Side-chain swaps in a minibinder against a Nudix hydrolase domain-containing protein

Target, a Nudix hydrolase domain-containing protein from Candidatus Pacearchaeota: MECKIKESKKISAGLLMYRIISKKLEVFLAHPGGLYYTKRNRGLWGIPKGEIDGQGIFQTAIREFNEETGIKVSEKKEDYIYLGTVKQKSGKIVYAWAFEKDFNGKIKSNTCSVEWPPKSGKKLEIPEVDKAEFFDEEEAREIIIPEQFEFIERLKEKLKI

Starting minibinder, 89 residues: MTIFEKAREVLEEFAESEIDDTSKLHMLHVVFIFIDELEAGELTLEEMEEYKDYVIDILKEAYKLNKNAKLENVEELNKLFKKIIKENQ

Here is the predicted structure of the unmutated complex.
Amino acid sequence: MECKIKESKKISAGLLMYRIISKKLEVFLAHPGGLYYTKRNRGLWGIPKGEIDGQGIFQTAIREFNEETGIKVSEKKEDYIYLGTVKQKSGKIVYAWAFEKDFNGKIKSNTCSVEWPPKSGKKLEIPEVDKAEFFDEEEAREIIIPEQFEFIERLKEKLKI
Amino acid sequence: MTIFEKAREVLEEFAESEIDDTSKLHMLHVVFIFIDELEAGELTLEEMEEYKDYVIDILKEAYKLNKNAKLENVEELNKLFKKIIKENQ
Repeated sequence: MECKIKESKKISAGLLMYRIISKKLEVFLAHPGGLYYTKRNRGLWGIPKGEIDGQGIFQTAIREFNEETGIKVSEKKEDYIYLGTVKQKSGKIVYAWAFEKDFNGKIKSNTCSVEWPPKSGKKLEIPEVDKAEFFDEEEAREIIIPEQFEFIERLKEKLKI
Repeated sequence: MTIFEKAREVLEEFAESEIDDTSKLHMLHVVFIFIDELEAGELTLEEMEEYKDYVIDILKEAYKLNKNAKLENVEELNKLFKKIIKENQ
């Protein structure tokens, strides 16, 4: 699949995978792929998510999480905690659901390709997500897209922690 | 601050307007590579001119499709690239 510049949609959906380690909440966040981002962490990490694509909003969250991480998850909505929405700086509205799952493997992200140099036929593969890790709340506050921190606060409220 | 560092700053400002749309950010990846190649001195004059036109077209397309993007950033990058190329003749 080629990387393409296209008009963004206003709605995205994603999943907040979490775990409880030593009685502390940790949340699984993804870092965007690309050479530029290897030196930049603050304000870039977020839940794995993607734009709606003719499917239901929940089904989009499930599909995008699997495509970006390679982690298989339940397709049953009752297995999830709904976290509502946040509105990011661009006006994009992000829907989120949470579920509990520990993960210690390596992610496998979908990629897109871009030609460089121009007219060379040479392709660079850019992963959608280049790394994903669990963070505790204090760590997450430092590096998460600011508006998405509300998802963590709502999760804590729902878990009564 | 070097001219390459300045170019990266302007590109980062442009990219931050796109932070909510990772598909556009992936295309900007090659613009960062272009700046690195200019700094390393790896390109011929012909390559510098051709690749500049290509990356500026990418930036213009990203600007057209994103209301948060700033045309001023694209214009400034073009000026910086032209200056870099002129100084490497």

The starting binder lays its second helix across a site that includes target Ile5, Leu35 to Tyr37, Val114, Trp116 and Ile126. Its third helix also meets target Ile5 and Trp116, while its first helix and the following loop reach target Tyr36 and Gln88 to Lys92. All structures and binding outcomes here come from computation, not experiment. Each mutant is built on and compared with the baseline, the best design so far. Residues are the binder's unless assigned to the target.

Lys24Arg/Leu65His is predicted to leave binding about the same. Arg24, in the second helix, still rests on target Ile5 and adds contact with target Ser8 and a hydrogen bond to the target Lys6 backbone. His65, in the third, loses the leucine's contact with target Glu7. Gain and loss may cancel, and the baseline stands.

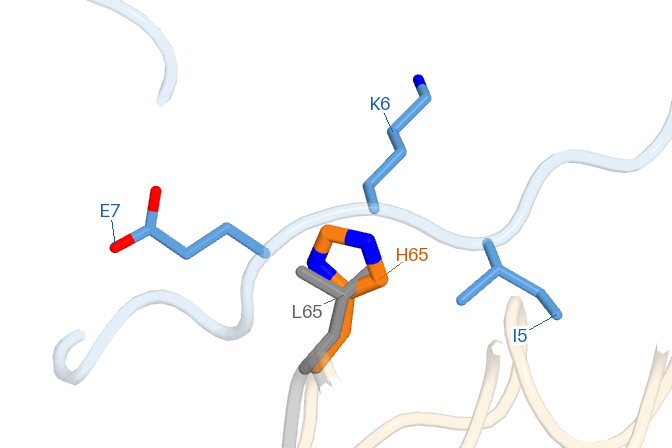
Leu65His beside target Ile5, Lys6 and Glu7, with the old side chain gray, the new one orange and target residues blue. In every panel, a dashed line is a polar contact in that particular model; the description keeps to bonds found in a majority of the models.

Glu12Gln/Glu16Asp/Glu61Arg is predicted to impair binding and is dropped. The pose shifts: in the first helix, Gln12 leaves target Tyr36 for the backbone of target Arg42, and Asp16 bonds to target Gln88 but approaches the like charge of target Glu147. In the third, Arg61 only grazes target Ile5, against which the glutamate packed.

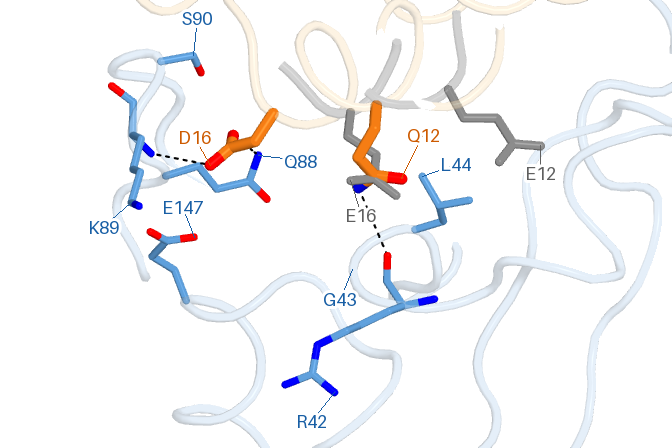
Glu16Asp and Glu12Gln near target Arg42, Gln88, Lys89 and Glu147, with the old binder laid onto the new pose.

For Glu16Gln/Asp36Glu/Glu61Lys, the prediction is impaired binding, so the baseline stays. Gln16 finds target Lys89 and position 36 remains marginal, while Lys61 loses target Ile5 and Asp20 loses target Gln88. Both mutants with a positive charge at 61 shift the pose, suggesting a poor fit there, although both also alter position 16.

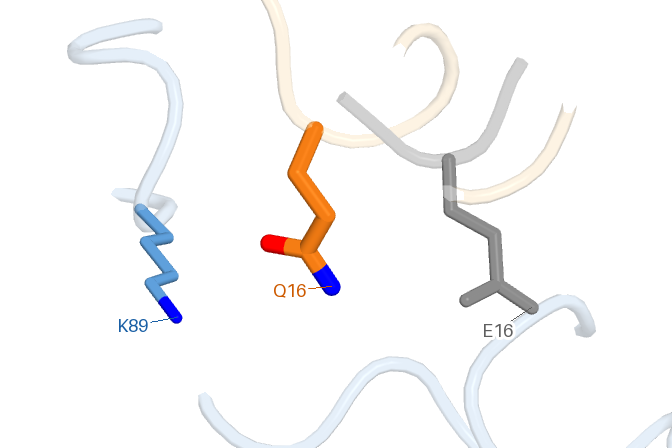
Glu16Gln beside target Lys89, with the old binder laid onto the new pose.

Ile19Met/Lys24Asp/His26Lys makes little predicted difference to binding and is not kept. Lys26, in the second helix, gains target Gly33 and moves its backbone hydrogen bond from target Pro127 to Glu128. Possibly offsetting this, loop residue Met19 loses target Leu44, and Asp24 gives up target Ile5 to sit near the like-charged target Glu51.

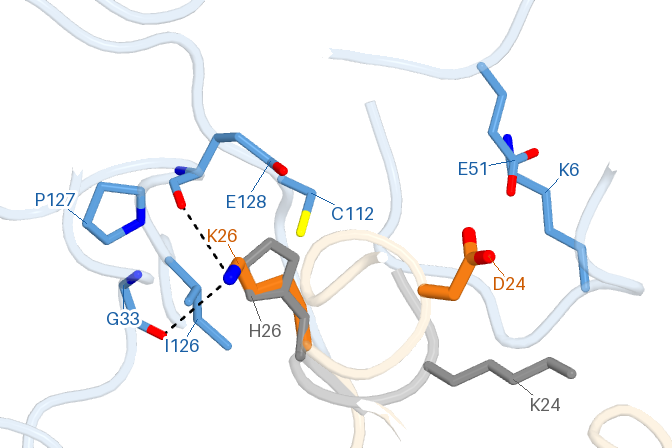
His26Lys and Lys24Asp with target Gly33, Glu51, Pro127 and Glu128.

Lys24Arg/Ala62Ile is predicted to improve binding and becomes the baseline. Arg24 hydrogen-bonds to target Ser8 and the target Lys6 backbone, and Ile62, in the third helix, offers target Ile5 more nonpolar surface than alanine did. Arg24 brought no net gain alongside His65, so the isoleucine may matter, but neither swap is tested alone.

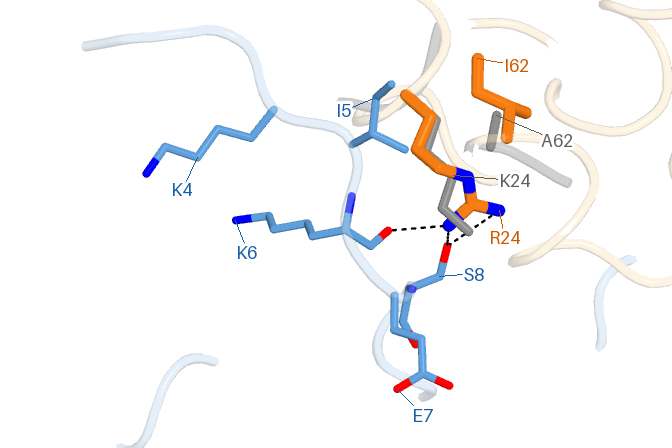
Lys24Arg and Ala62Ile beside target Lys4 to Ser8.

His26Lys/His29Asp/Phe34Tyr, all in the second helix, is predicted to improve binding and is carried forward. Lys26 bonds to the target Gly33 backbone and lies against target Glu128, whose charge complements its own. Asp29 packs against target Leu35 and bonds to its backbone, as the histidine did in the starting model but not in the outgoing baseline. Tyr34 keeps a ring on target Trp116. The credit cannot be divided.

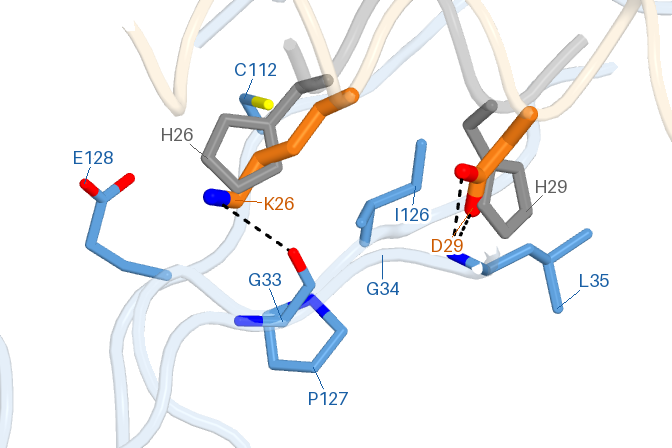
His26Lys and His29Asp among target Gly33, Leu35, Ile126 and Glu128.

Ser23Leu/Tyr34Ile/Val55Leu is predicted to impair binding severely and is discarded. No reliable bound arrangement emerges, so new contacts cannot explain the result. In the baseline, Ser23 only brushes target Lys4, whereas Tyr34 and Val55 both press on target Trp116; reshaping those two together may spoil the fit around its ring.

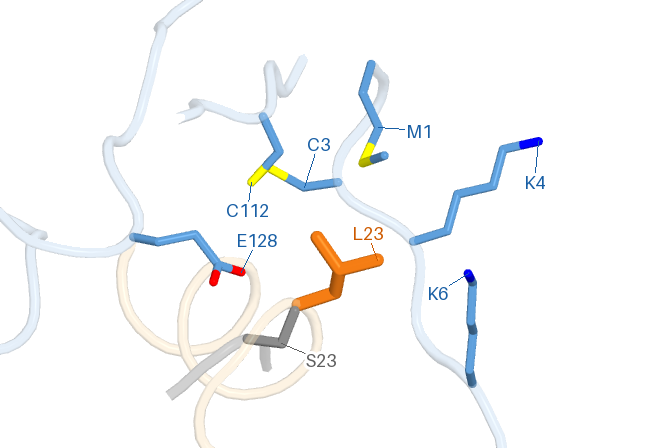
Ser23Leu with target Cys3, Lys4, Lys6 and Glu128.

With Glu12Asp/Ala15Ser/Glu50Asp, predicted binding hardly changes, and the baseline stands. Asp12 keeps a salt bridge to target Arg40 but loses target Tyr36, which Ser15 still touches. Asp50, in the third helix, loses the salt bridge to target Lys119, suggesting that this peripheral pairing contributes little.

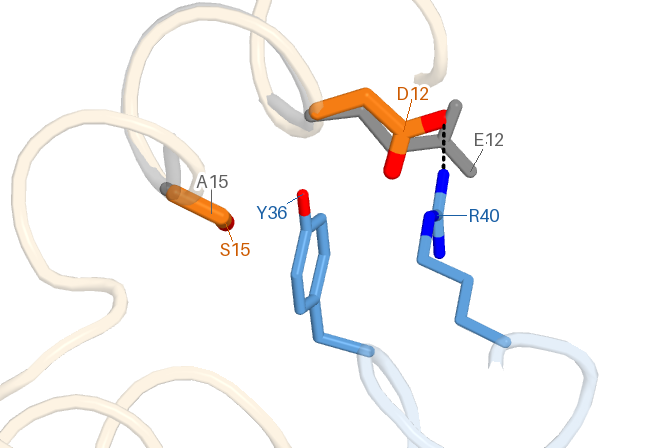
Glu12Asp and Ala15Ser beside target Tyr36 and Arg40.

Glu16Arg/Lys26Tyr/Phe32Trp is predicted to impair binding greatly and is rejected. Tyr26 leaves target Gly33, Ile126 and Glu128 for target Cys3, Ile5 and Val114, forfeiting the lysine's charge and hydrogen bond. Trp32, in the second helix, keeps target Tyr36 but loses target Leu35, and Arg16 finds no lasting partner. The larger rings may fit poorly.

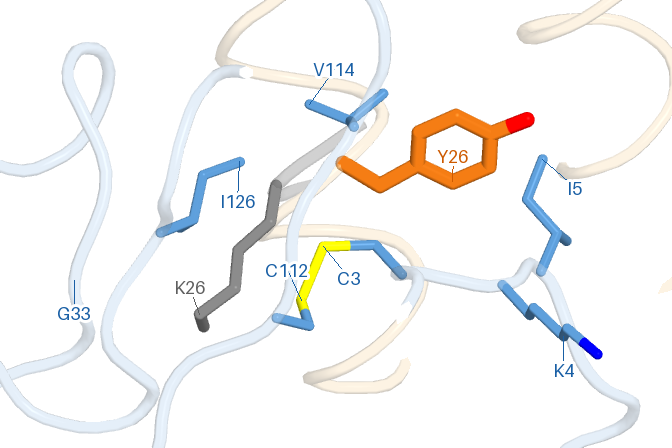
Lys26Tyr among target Cys3, Ile5, Gly33, Val114 and Ile126.

For Glu16Asp/Glu18Ile/Glu50Ala, binding is predicted to improve, making this mutant the baseline. Where the glutamate only skimmed target Tyr36, the shorter Asp16 hydrogen-bonds to it and forms a salt bridge with target Arg40. Ile18 and Ala50 make little or no contact, while Asp20 gains bonds to target Gln88 and the target Lys89 backbone. Asp16 is a plausible contributor, but its earlier appearance in a losing mutant suggests that context matters.

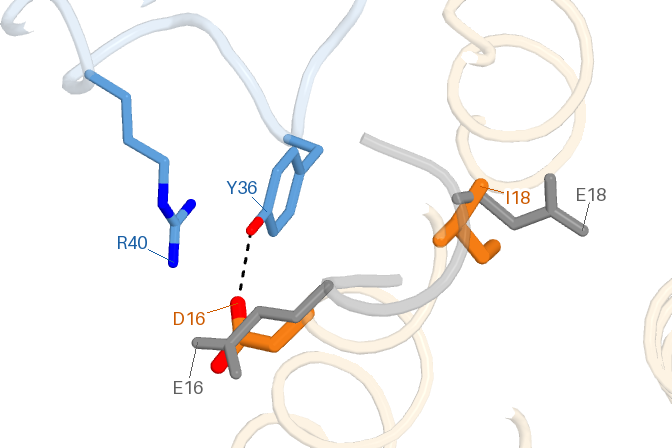
Glu16Asp and Glu18Ile with target Tyr36 and Arg40.

A large predicted impairment of binding follows Asp21Glu/Lys26Arg/Met27Phe, which is dropped. Glu21, in the loop, trades a hydrogen bond with target Ser8 for a salt bridge with target Lys49. Arg26 loses target Gly33 and Glu128 despite retaining the charge, and Phe27 loses target Val114. The pose shifts, perhaps because the bulkier side chains crowd this patch.

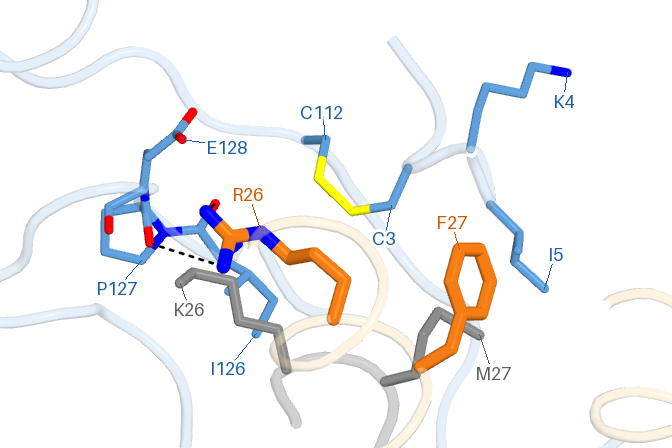
Lys26Arg and Met27Phe near target Cys3, Ile5, Ile126 and Glu128.

Ala15Glu/Tyr34Thr/Ile58Thr is predicted to impair binding sharply and is set aside. Glu15 exchanges packing against target Tyr36 for a hydrogen bond to target Tyr37, and neighboring Glu12 and Asp16 lose bonds to target Arg40 and Tyr36, respectively. Thr34 still touches target Trp116 but presumably covers less of it than a ring does. Position 58 remains barely in reach of target Ile5.

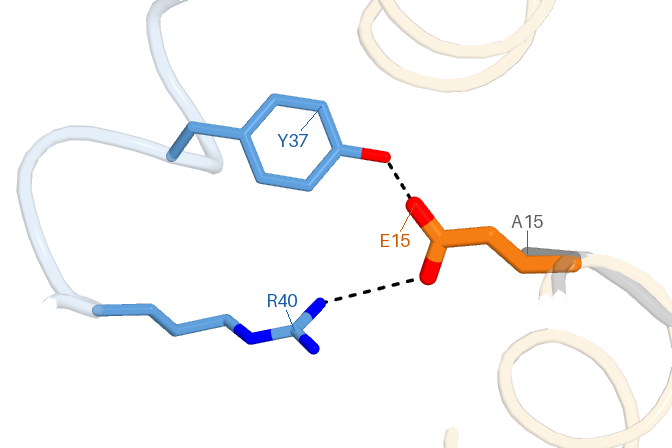
Ala15Glu near target Tyr37 and Arg40, with the old binder laid onto the new pose.

Arg24Phe/Leu25Phe/Lys26His is predicted to impair binding, leaving the baseline in place. Phe24 lies against target Ile5 and Lys6 but cannot donate the arginine's hydrogen bond. Phe25 keeps target Tyr36 and Tyr37, His26 loses target Gly33, and Asp20 loses bonds to target Gln88 and Ser90. The added rings apparently do not repay these losses.

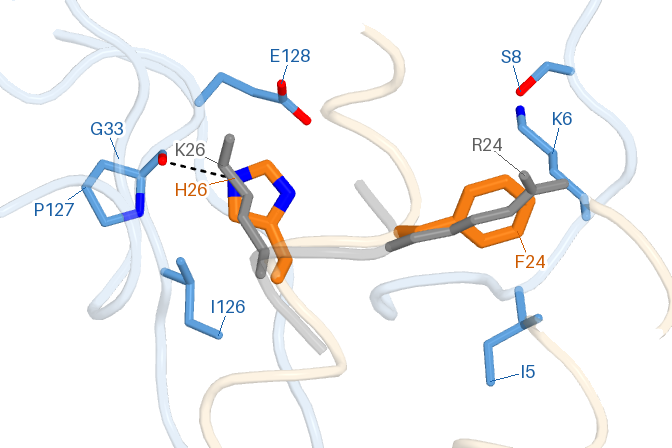
Lys26His and Arg24Phe with target Ile5, Lys6, Gly33 and Glu128.

The prediction for Leu25Trp/Tyr51Phe is impaired binding, and it is not adopted. Trp25 abandons target Tyr36 and Tyr37 and scarcely reaches target Ile5 and Lys6. Phe51, in the third helix, keeps the tyrosine's packing against target Trp116, Pro117 and Pro118, so an oversized residue at 25 seems the likelier cause.

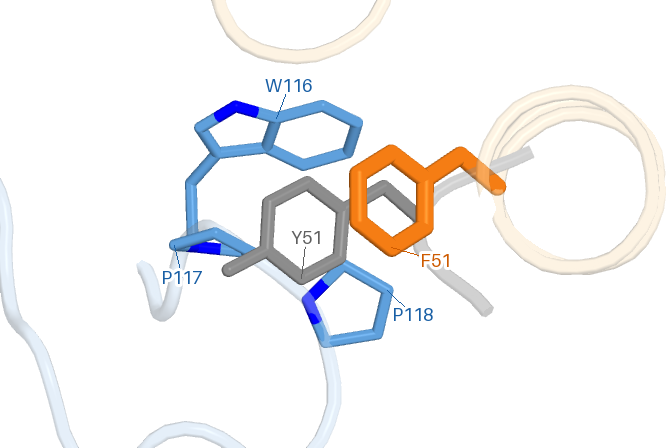
Tyr51Phe against target Trp116, Pro117 and Pro118.

Met27Glu/Asp29His/Tyr51Arg is predicted to impair binding heavily and is discarded. Glu27 bonds to the target Ile5 backbone but loses the methionine's nonpolar packing with target Cys3, Ile5 and Val114. His29 loses target Gly34, while Arg51 keeps the tyrosine's partners without its ring. Placing charges against two nonpolar patches is probably costly.

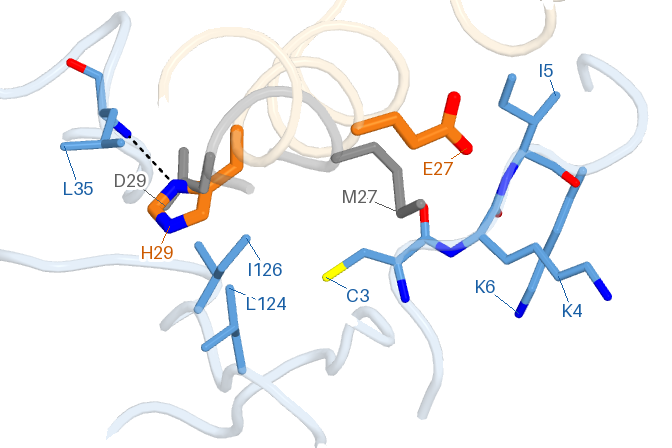
Asp29His and Met27Glu near target Cys3, Ile5, Leu35 and Ile126.

Leu25Trp/Tyr51Lys/Ile62Pro is predicted to impair binding and is not retained. Trp25 again leaves target Tyr36 and Tyr37, this time for target Ile5. Lys51 and Pro62 keep their predecessors' partners, although lysine brings a charge to target Trp116 and proline may distort the third helix.

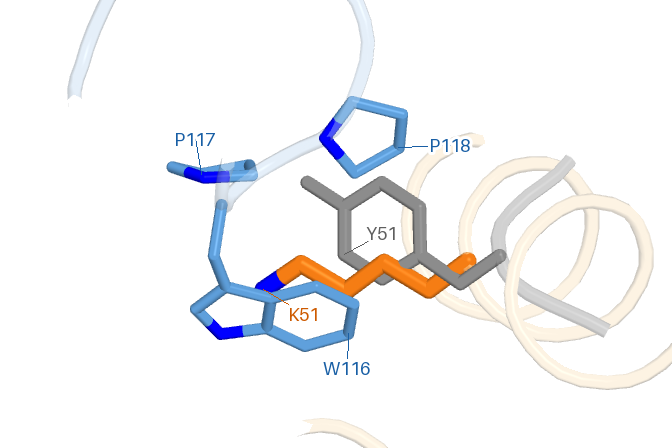
Tyr51Lys against target Trp116, Pro117 and Pro118.

The best design carries Glu16Asp/Glu18Ile/Lys24Arg/His26Lys/His29Asp/Phe34Tyr/Glu50Ala/Ala62Ile. It is predicted to bind far better than the start, with a confidently modelled interface.

Final minibinder: MTIFEKAREVLEEFADSIIDDTSRLKMLDVVFIYIDELEAGELTLEEMEAYKDYVIDILKEIYKLNKNAKLENVEELNKLFKKIIKENQ

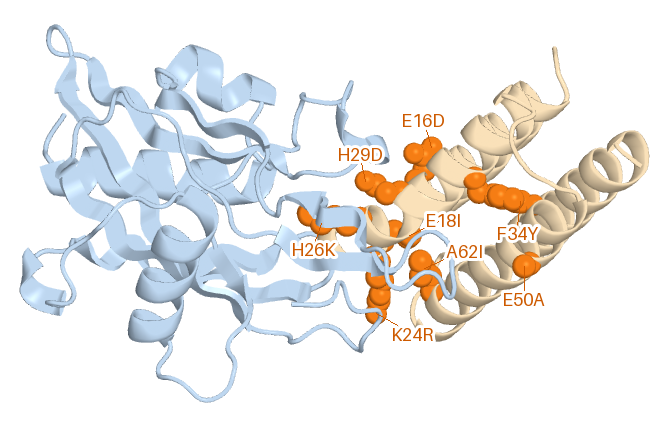
The whole final complex, with the target pale blue, the binder pale orange and side chains that differ from the start as orange spheres.

Because every mutant combines swaps, preferences at single positions are inferences. The predictions favor enclosing target Trp116 with aromatic rings at 34, 51 and 54, nonpolar Val30, Ile33 and Val55, and a hydrogen bond from Glu37. Target Ile5 suits aliphatic partners such as Met27, Ile62 and Leu65, while target Tyr36 is met by a small residue at 15, Leu25 and Phe32. The favored polar contacts are acids at 12 and 16 for target Arg40, Asp20 for target Gln88 to Ser90, Arg24 for the target Lys6 backbone, Lys26 between target Gly33 and Glu128, and Asp29 for the target Leu35 backbone. The predictions argue against larger side chains at 25 to 27, loss of the ring at 34, charges at 15, 27 or 51, and a positive residue at 61.